The starting design, a 63-residue helical minibinder, lay with its second helix across the β-strands of a DUF3788 domain-containing protein from Anaerotignum. All complexes described here were modelled, and the binding outcomes are predictions drawn from them, not measurements.

Target sequence: MDWRAAFSREHQPQPAEMAAFINSPHWQTLRSYIEETFHIQPQYDYSTCSMQEGWSIRYRKGVRAICSMYPMEGYFMCMVSIGHKELAEAEELMKDCSEYIQHLFEKTDLFNGGKLLLAKVQDEEVLEDVKKLIELRCRGKKKKA

Starting binder sequence: NKKKRREVKRLLKDIEKKAKKNKGGSFELLLVLDNIEFEFKGGEFDDEIAIKELKKIYDKVER

Modelled complex:
Amino acid sequence: MDWRAAFSREHQPQPAEMAAFINSPHWQTLRSYIEETFHIQPQYDYSTCSMQEGWSIRYRKGVRAICSMYPMEGYFMCMVSIGHKELAEAEELMKDCSEYIQHLFEKTDLFNGGKLLLAKVQDEEVLEDVKKLIELRCRGKKKKA
Amino acid sequence: NKKKRREVKRLLKDIEKKAKKNKGGSFELLLVLDNIEFEFKGGEFDDEIAIKELKKIYDKVER
């Protein structure tokens, strides 16, 4: 059953229904990490601008966009924001990330002084890298104080 | 400032329309546009820089 047919614009899925469709433990792990660590709740959004229309979730901390998470079958896509204020620190962080994330970072063009990284979260290694990027975004620029 | 915000919105709409009209549009590009709009609606967005960047994106989408 395709995602849009199961959950139309008028039928927002419950968290458990989303998790069941995606069928990946990393979805709930990432949601729990973000919500518990940064004390924020997701916004449910019906996306009409993808070839796979349907419900997604996105996180904002204050006025800052953090990430968007798009359900897929067996995995999910996560768009993580890196702002101009975080870019230098993100470059350093790449040394501690998988080759997949490093390559994604290199190939992604600058936009508005930062980058929008569209990561395919299929395994724990990528999940952990995405957590590092989200932590950087939520904290902002790292300062010694 | 208001004029530049309207131009950003116009460019996003134009790119989306061009992407959906032909094979040049991809799933990934549409997600990028969605997230640019998500950032645009928040703080820390430079409209002038975005306009230049969006024009480049528009030109890259194949007819």

Along that helix, binder Phe27 and Leu31 met a largely hydrophobic patch including target Tyr70, Met72 and Leu118, while binder Asp34 and Phe38 engaged target Arg58. The following loop and third helix gathered around target Phe111. This design was the first reference, the best so far, on which swaps were made and judged.

One would expect the first candidate, F38W/F45L/K52R, to bind more tightly than the reference. Trp38 kept the contacts with target Arg58, Tyr59, Arg60 and Ala65, perhaps covering them better with its larger ring. Leu45 still touched target Phe111 but left Asn112, to which Arg52 added a hydrogen bond. No swap was isolated, and all three were carried forward as the new reference.

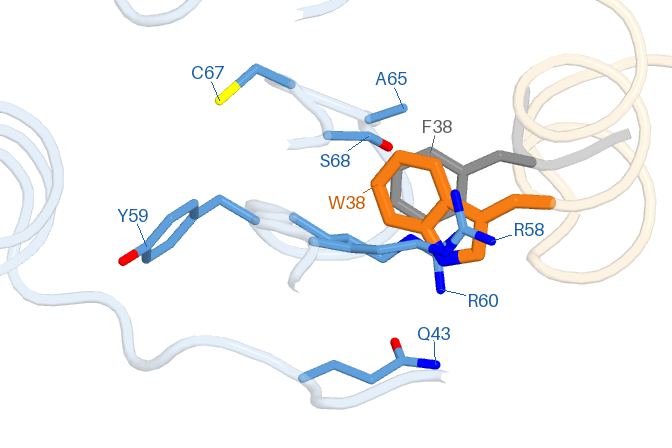
F38W is shown with the old side chain gray, the new one orange, and target residues including Arg58, Tyr59, Arg60 and Ala65 blue. Each close-up shows one of several predicted models, with close polar atoms joined by dashes; the discussion ignores those that don't recur across predictions.

L31F, E44R and I57V in the binder were expected to lower affinity. Glu44 had formed a salt bridge with target Arg137, whereas Arg44 sat near target Arg60, where repulsion was plausible. Phe31 traded target Gln52 for Met72, and the shorter Val57 no longer reached target Phe111.

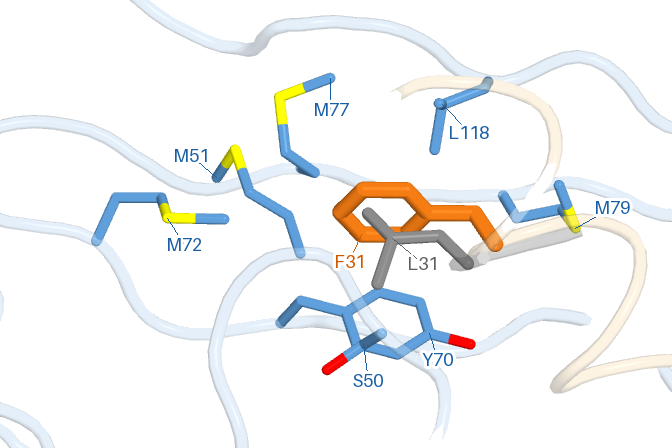
L31F is shown among target Tyr70, Met72, Met77 and Leu118.

The predicted effect of E16L, L30F and E39M on binding was neutral, leaving the reference unchanged. Leu16 and Met39 gave up hydrogen bonds to target Ser50 and Ser81, respectively. New packing, of Met39 against target Leu116 and Phe30 against target Gln52, may have compensated.

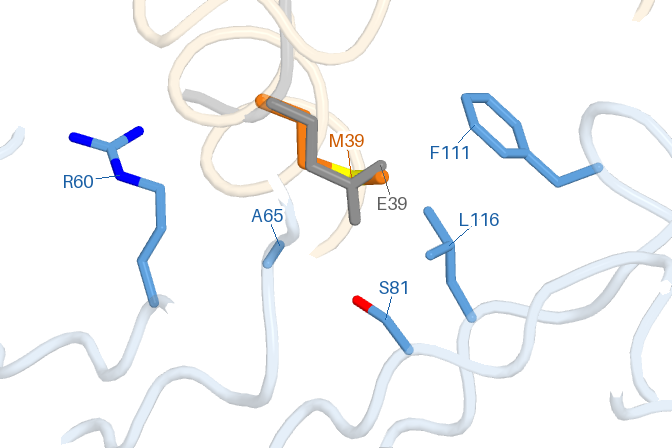
E39M is shown near target Ala65, Ser81 and Leu116.

With E16K, K20A and E53F, the complex was predicted to form far less readily. Both glutamates had accepted hydrogen bonds from the target backbone, at Ser50 and Asn112, and binder Arg52 also lost its bond to the latter. Since the previous candidate had tolerated losing Glu16, disruption around target Asn112 seemed the likelier cause.

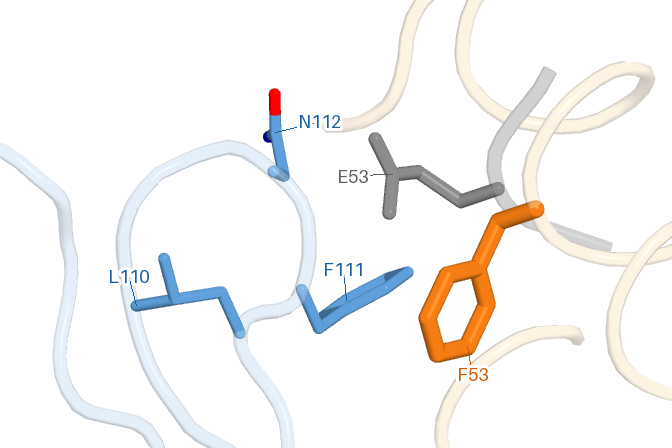
E53F is shown beside target Leu110, Phe111 and Asn112.

The takeaway for F27L, E44D and I49W was that predicted binding deteriorated. Asp44 preserved the glutamate's interactions, which pointed toward the other swaps. Leu27 lost target Gln52 and Met72 while gaining Met51, and Trp49 only grazed target Asn112, whose bond to binder Arg52 disappeared.

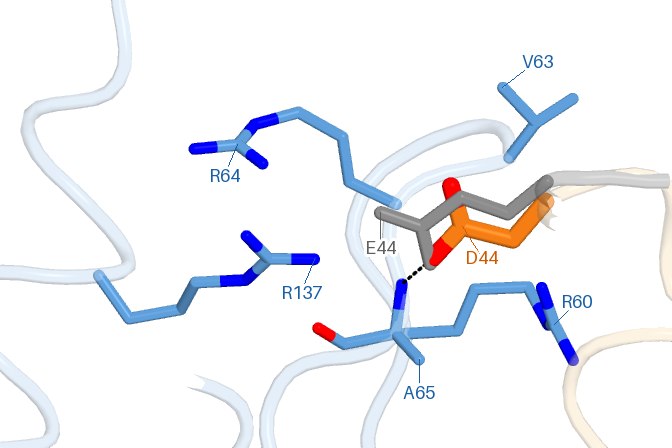
E44D is shown with target Arg64, Ala65 and Arg137.

One would expect the E28H/L30F/E44A candidate to bind about as tightly as the reference, which was retained. His28 still rested on target Leu118, and Phe30 lay against target Cys49 and Met51. Ala44 surrendered the salt bridge to target Arg137, suggesting that this pairing was dispensable, at least alongside these swaps.

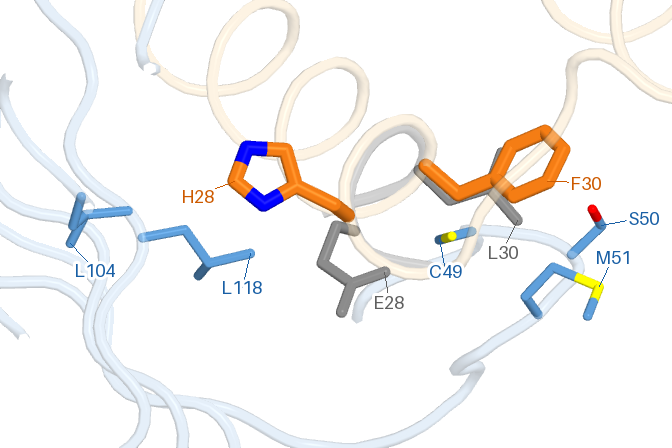
L30F and E28H are shown with target Cys49, Met51 and Leu118.

F27Q, W38E and G42E were expected to lower affinity sharply. Both new glutamates formed salt bridges with target Arg58, but the tryptophan's broad packing vanished and Glu38 approached the like-charged target Asp45. Binder Asp34 lost target Arg58 and Tyr70, and Gln27 left target Met72 and Met77. The added charge pairs apparently could not replace what was removed.

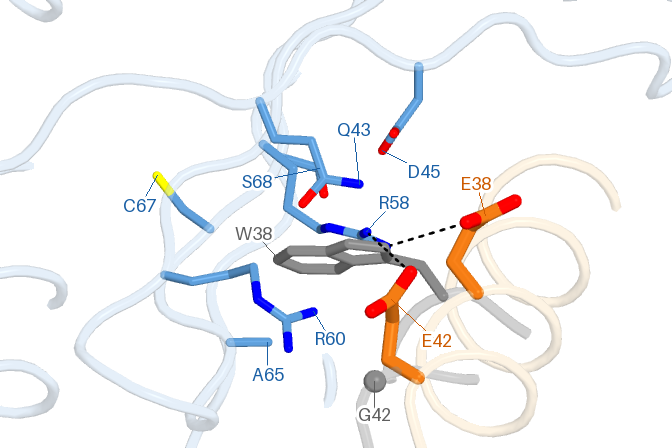
W38E and G42E are shown near target Asp45, Arg58 and Arg60.

The computed effect of I36K, E44L and L45H on binding was strongly negative. This candidate could not be placed reliably on the target, so its contacts were unknown. In the reference, Ile36 and Leu45 had both leaned on target Phe111, a hydrophobic neighbour that charged or polar replacements might suit poorly.

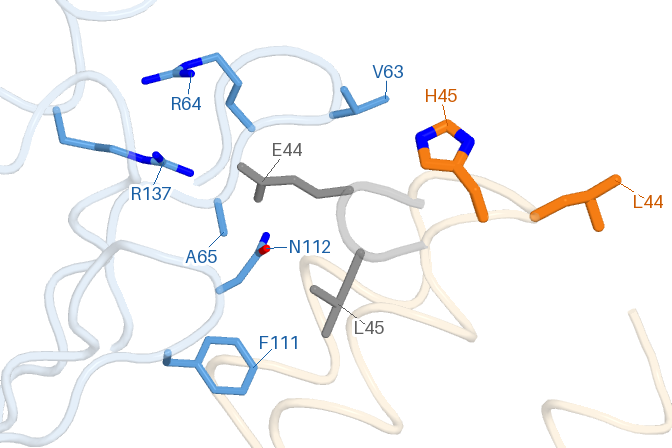
E44L and L45H are laid onto the reference pose, near target Arg64, Phe111 and Arg137.

Upon E28D, E39A and G42A, the modelled complex formed about as readily, and the reference stood. Asp28 kept target Leu118, while Ala42 remained at the fringe of the interface. Ala39 lost target Ala65 and Ser81, again suggesting that the glutamate's hydrogen bond contributed little.

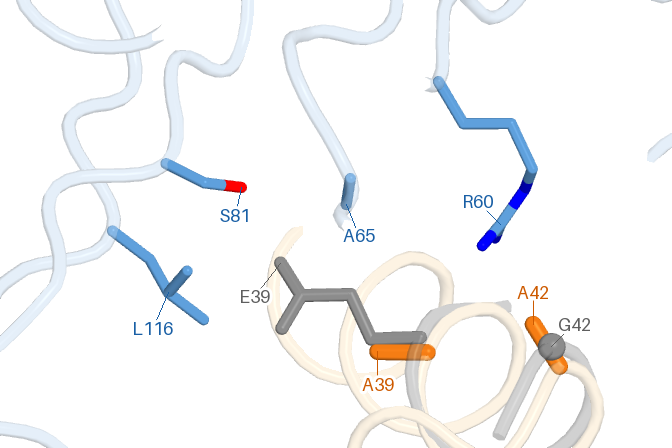
E39A and G42A are shown with target Arg60, Ala65 and Ser81.

For F27M, L31A and E44D, predicted binding held steady, and the swaps were not kept. Met27 and Ala31 both touched target Met51, and Asp44 retained the bridge to target Arg137. Ala31 lost the leucine's packing against target Gln52, Tyr70 and Met77; the contacts did not explain why this was tolerated.

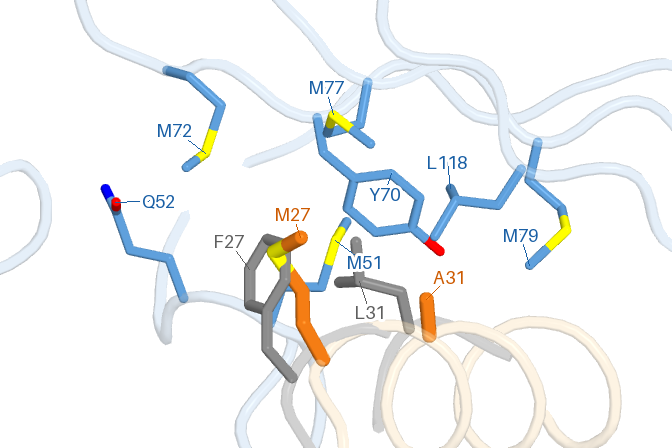
L31A and F27M are shown among target Met51, Tyr70, Met77 and Leu118.

One would expect the F27E/E39L/L45S candidate to bind far more weakly than the reference. Glu27 lost target Met72 and Met77, and Ser45 fell away from target Phe111, while Leu39 shifted to target Leu116. Stripping nonpolar cover from two separate patches offered a plausible explanation.

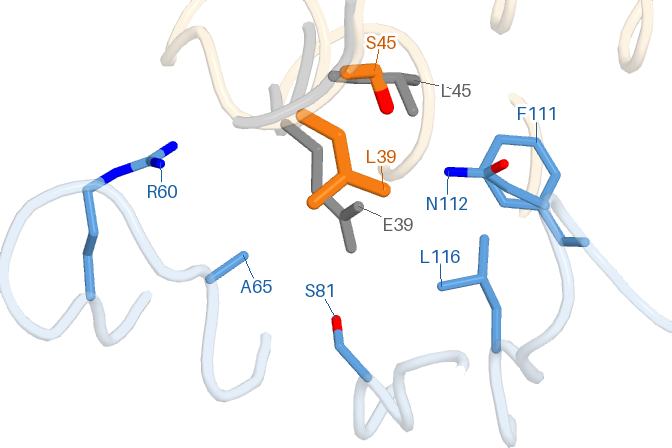
E39L and L45S are shown with target Ser81, Phe111 and Leu116.

F27L, E39S and I49L were expected to reduce affinity. Leu27 again exchanged target Gln52 and Met72 for Met51, and although Leu49 still touched target Asn112, binder Arg52 no longer bonded to it. Ser39 made no lasting contact, but neither had the tolerated alanine, so the other losses probably mattered more.

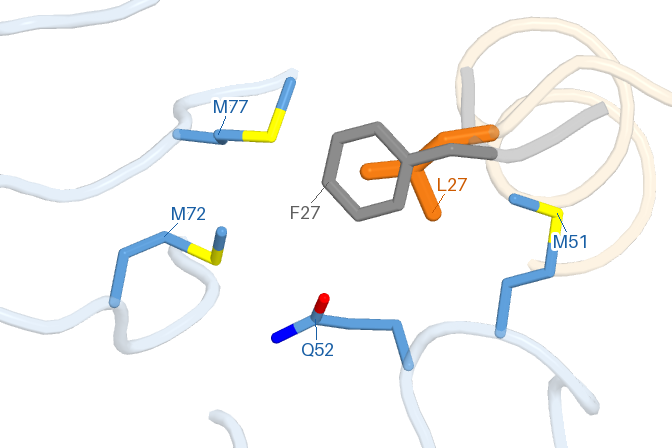
F27L is shown with target Met51, Gln52, Met72 and Met77.

The predicted effect of S26W, E44L and I49L on binding was negative. Trp26 found no stable partner, and binder Arg52 again lost target Asn112. Leu44 replaced polar bonds with packing against target Arg60, Val63 and Ala65. Given the tolerance of alanine there, nonpolar bulk seemed more suspect than the missing charge.

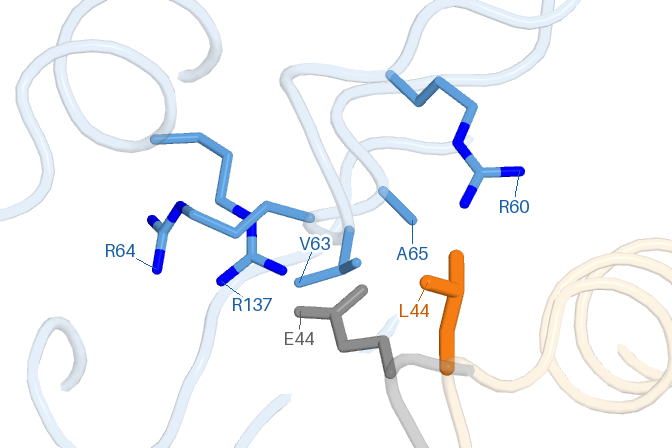
E44L is shown near target Arg60, Val63, Ala65 and Arg137.

With F27V, E44W and E53L, the complex was predicted to form much less readily. Val27 retained only target Met77, and Trp44 put a large ring beside target Arg60 and Val63. Leu53 still lay against target Phe111 and Asn112 but lacked the backbone hydrogen bond, hinting that packing alone was insufficient there.

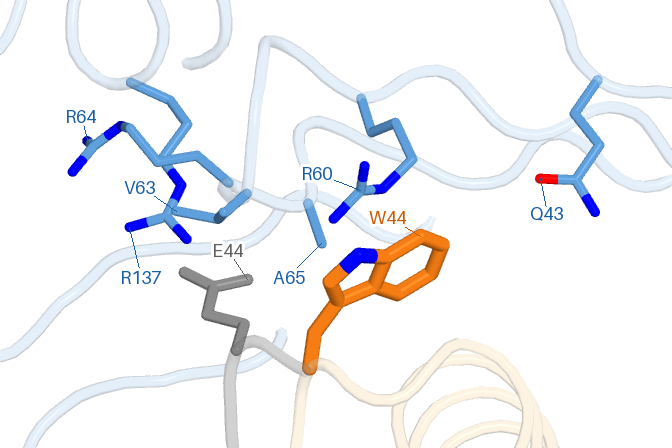
E44W is shown near target Arg60, Val63, Arg64 and Arg137.

The verdict on L45V, I49M and E53R was that predicted binding deteriorated greatly. Met49 kept target Asn112, but the shorter Val45 lost target Phe111, and Arg53 merely brushed both residues, without the glutamate's hydrogen bond. The losses clustered on this one target loop, supporting its importance.

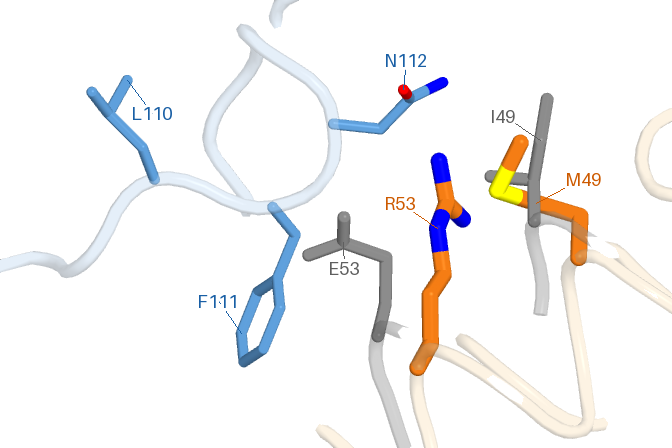
E53R and I49M are shown beside target Phe111 and Asn112.

One would expect the F27M/E39M/K41R candidate to bind more tightly than the reference. Flexible Met27 preserved the phenylalanine's contacts, Met39 settled against target Leu116, and binder Lys20 gained a hydrogen bond to target Ser50. Where Lys41 had lacked a partner, Arg41 formed a salt bridge with target Asp45, despite lying near target Arg58. Both methionines had appeared in neutral candidates, making Arg41 a plausible but unproven contributor. All three swaps passed into the new reference.

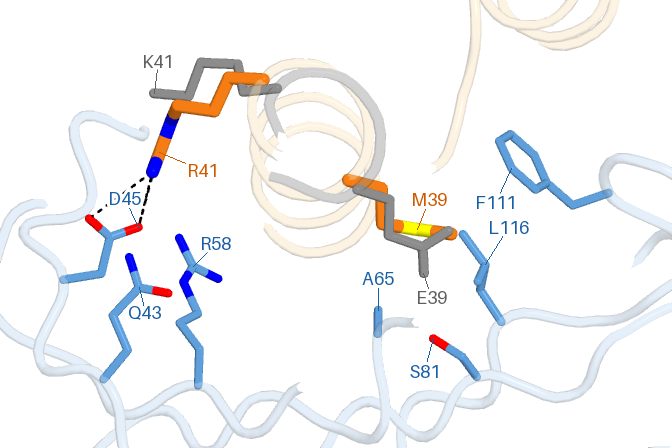
E39M and K41R are shown with target Asp45, Arg58 and Leu116.

L31H, R52I and E53D were expected to lower affinity relative to this reference. The more polar His31 traded target Gln52 and Met77 for Ser50 and Met51, and Ile52 could not hydrogen-bond to target Asn112. Asp53 kept the bond to that residue's backbone, making it a less obvious culprit.

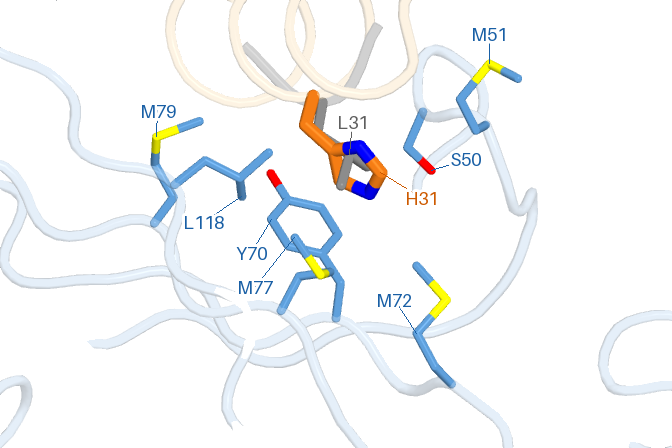
L31H is shown among target Ser50, Met51, Tyr70 and Leu118.

The computed effect of S26T, E28H and L30F on binding was neutral, and none was adopted. Thr26, like the serine, had no steady partner, and His28 kept target Leu118. Phe30 reached target Cys49 as well as Met51, without evident benefit.

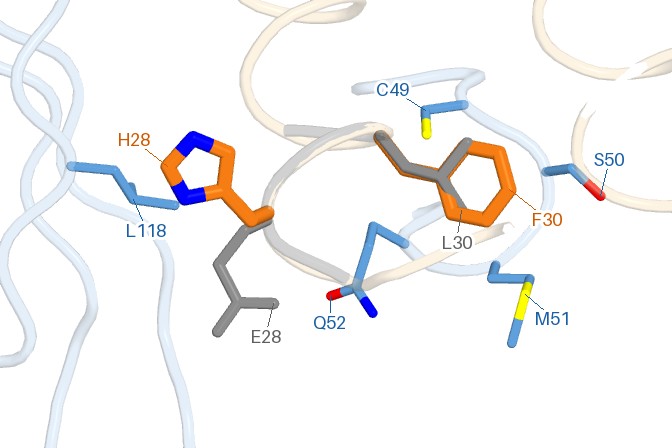
L30F and E28H are shown beside target Cys49, Met51 and Leu118.

The best design overall was therefore the reference carrying F27M, F38W, E39M, K41R, F45L and K52R. It was predicted to bind better than the start, through a confidently modelled interface.

Final binder sequence: NKKKRREVKRLLKDIEKKAKKNKGGSMELLLVLDNIEWMFRGGELDDEIAIRELKKIYDKVER

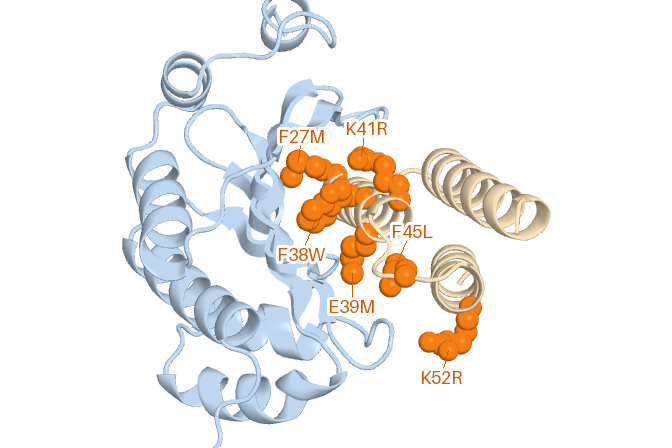
The final complex is shown with the target pale blue, the binder pale orange and the changed side chains as orange spheres.

Because swaps always came in groups, the preferences of single positions remained inferences. On the binder's second helix, the predictions favored a large aromatic at 38 against target Arg58 to Arg60, methionine or phenylalanine at 27 by target Met72 and Met77, and arginine at 41 near target Asp45. Binder Asp34, never varied, linked target Ser47, Arg58 and Tyr70. Around target Phe111 and Asn112, they favored hydrophobic side chains of sufficient reach at binder positions 36, 45 and 57, with Ile49 retained and hydrogen bonds from Arg52 and Glu53. Binder positions 28, 30 and 39 were more permissive, and 44 accepted an acid or alanine. The predictions argued against bulky nonpolar or positive residues at 44, rings at 31, polar or branched aliphatic residues at 27, an acid at 38, and swaps that loosened the hold on target Phe111 and Asn112.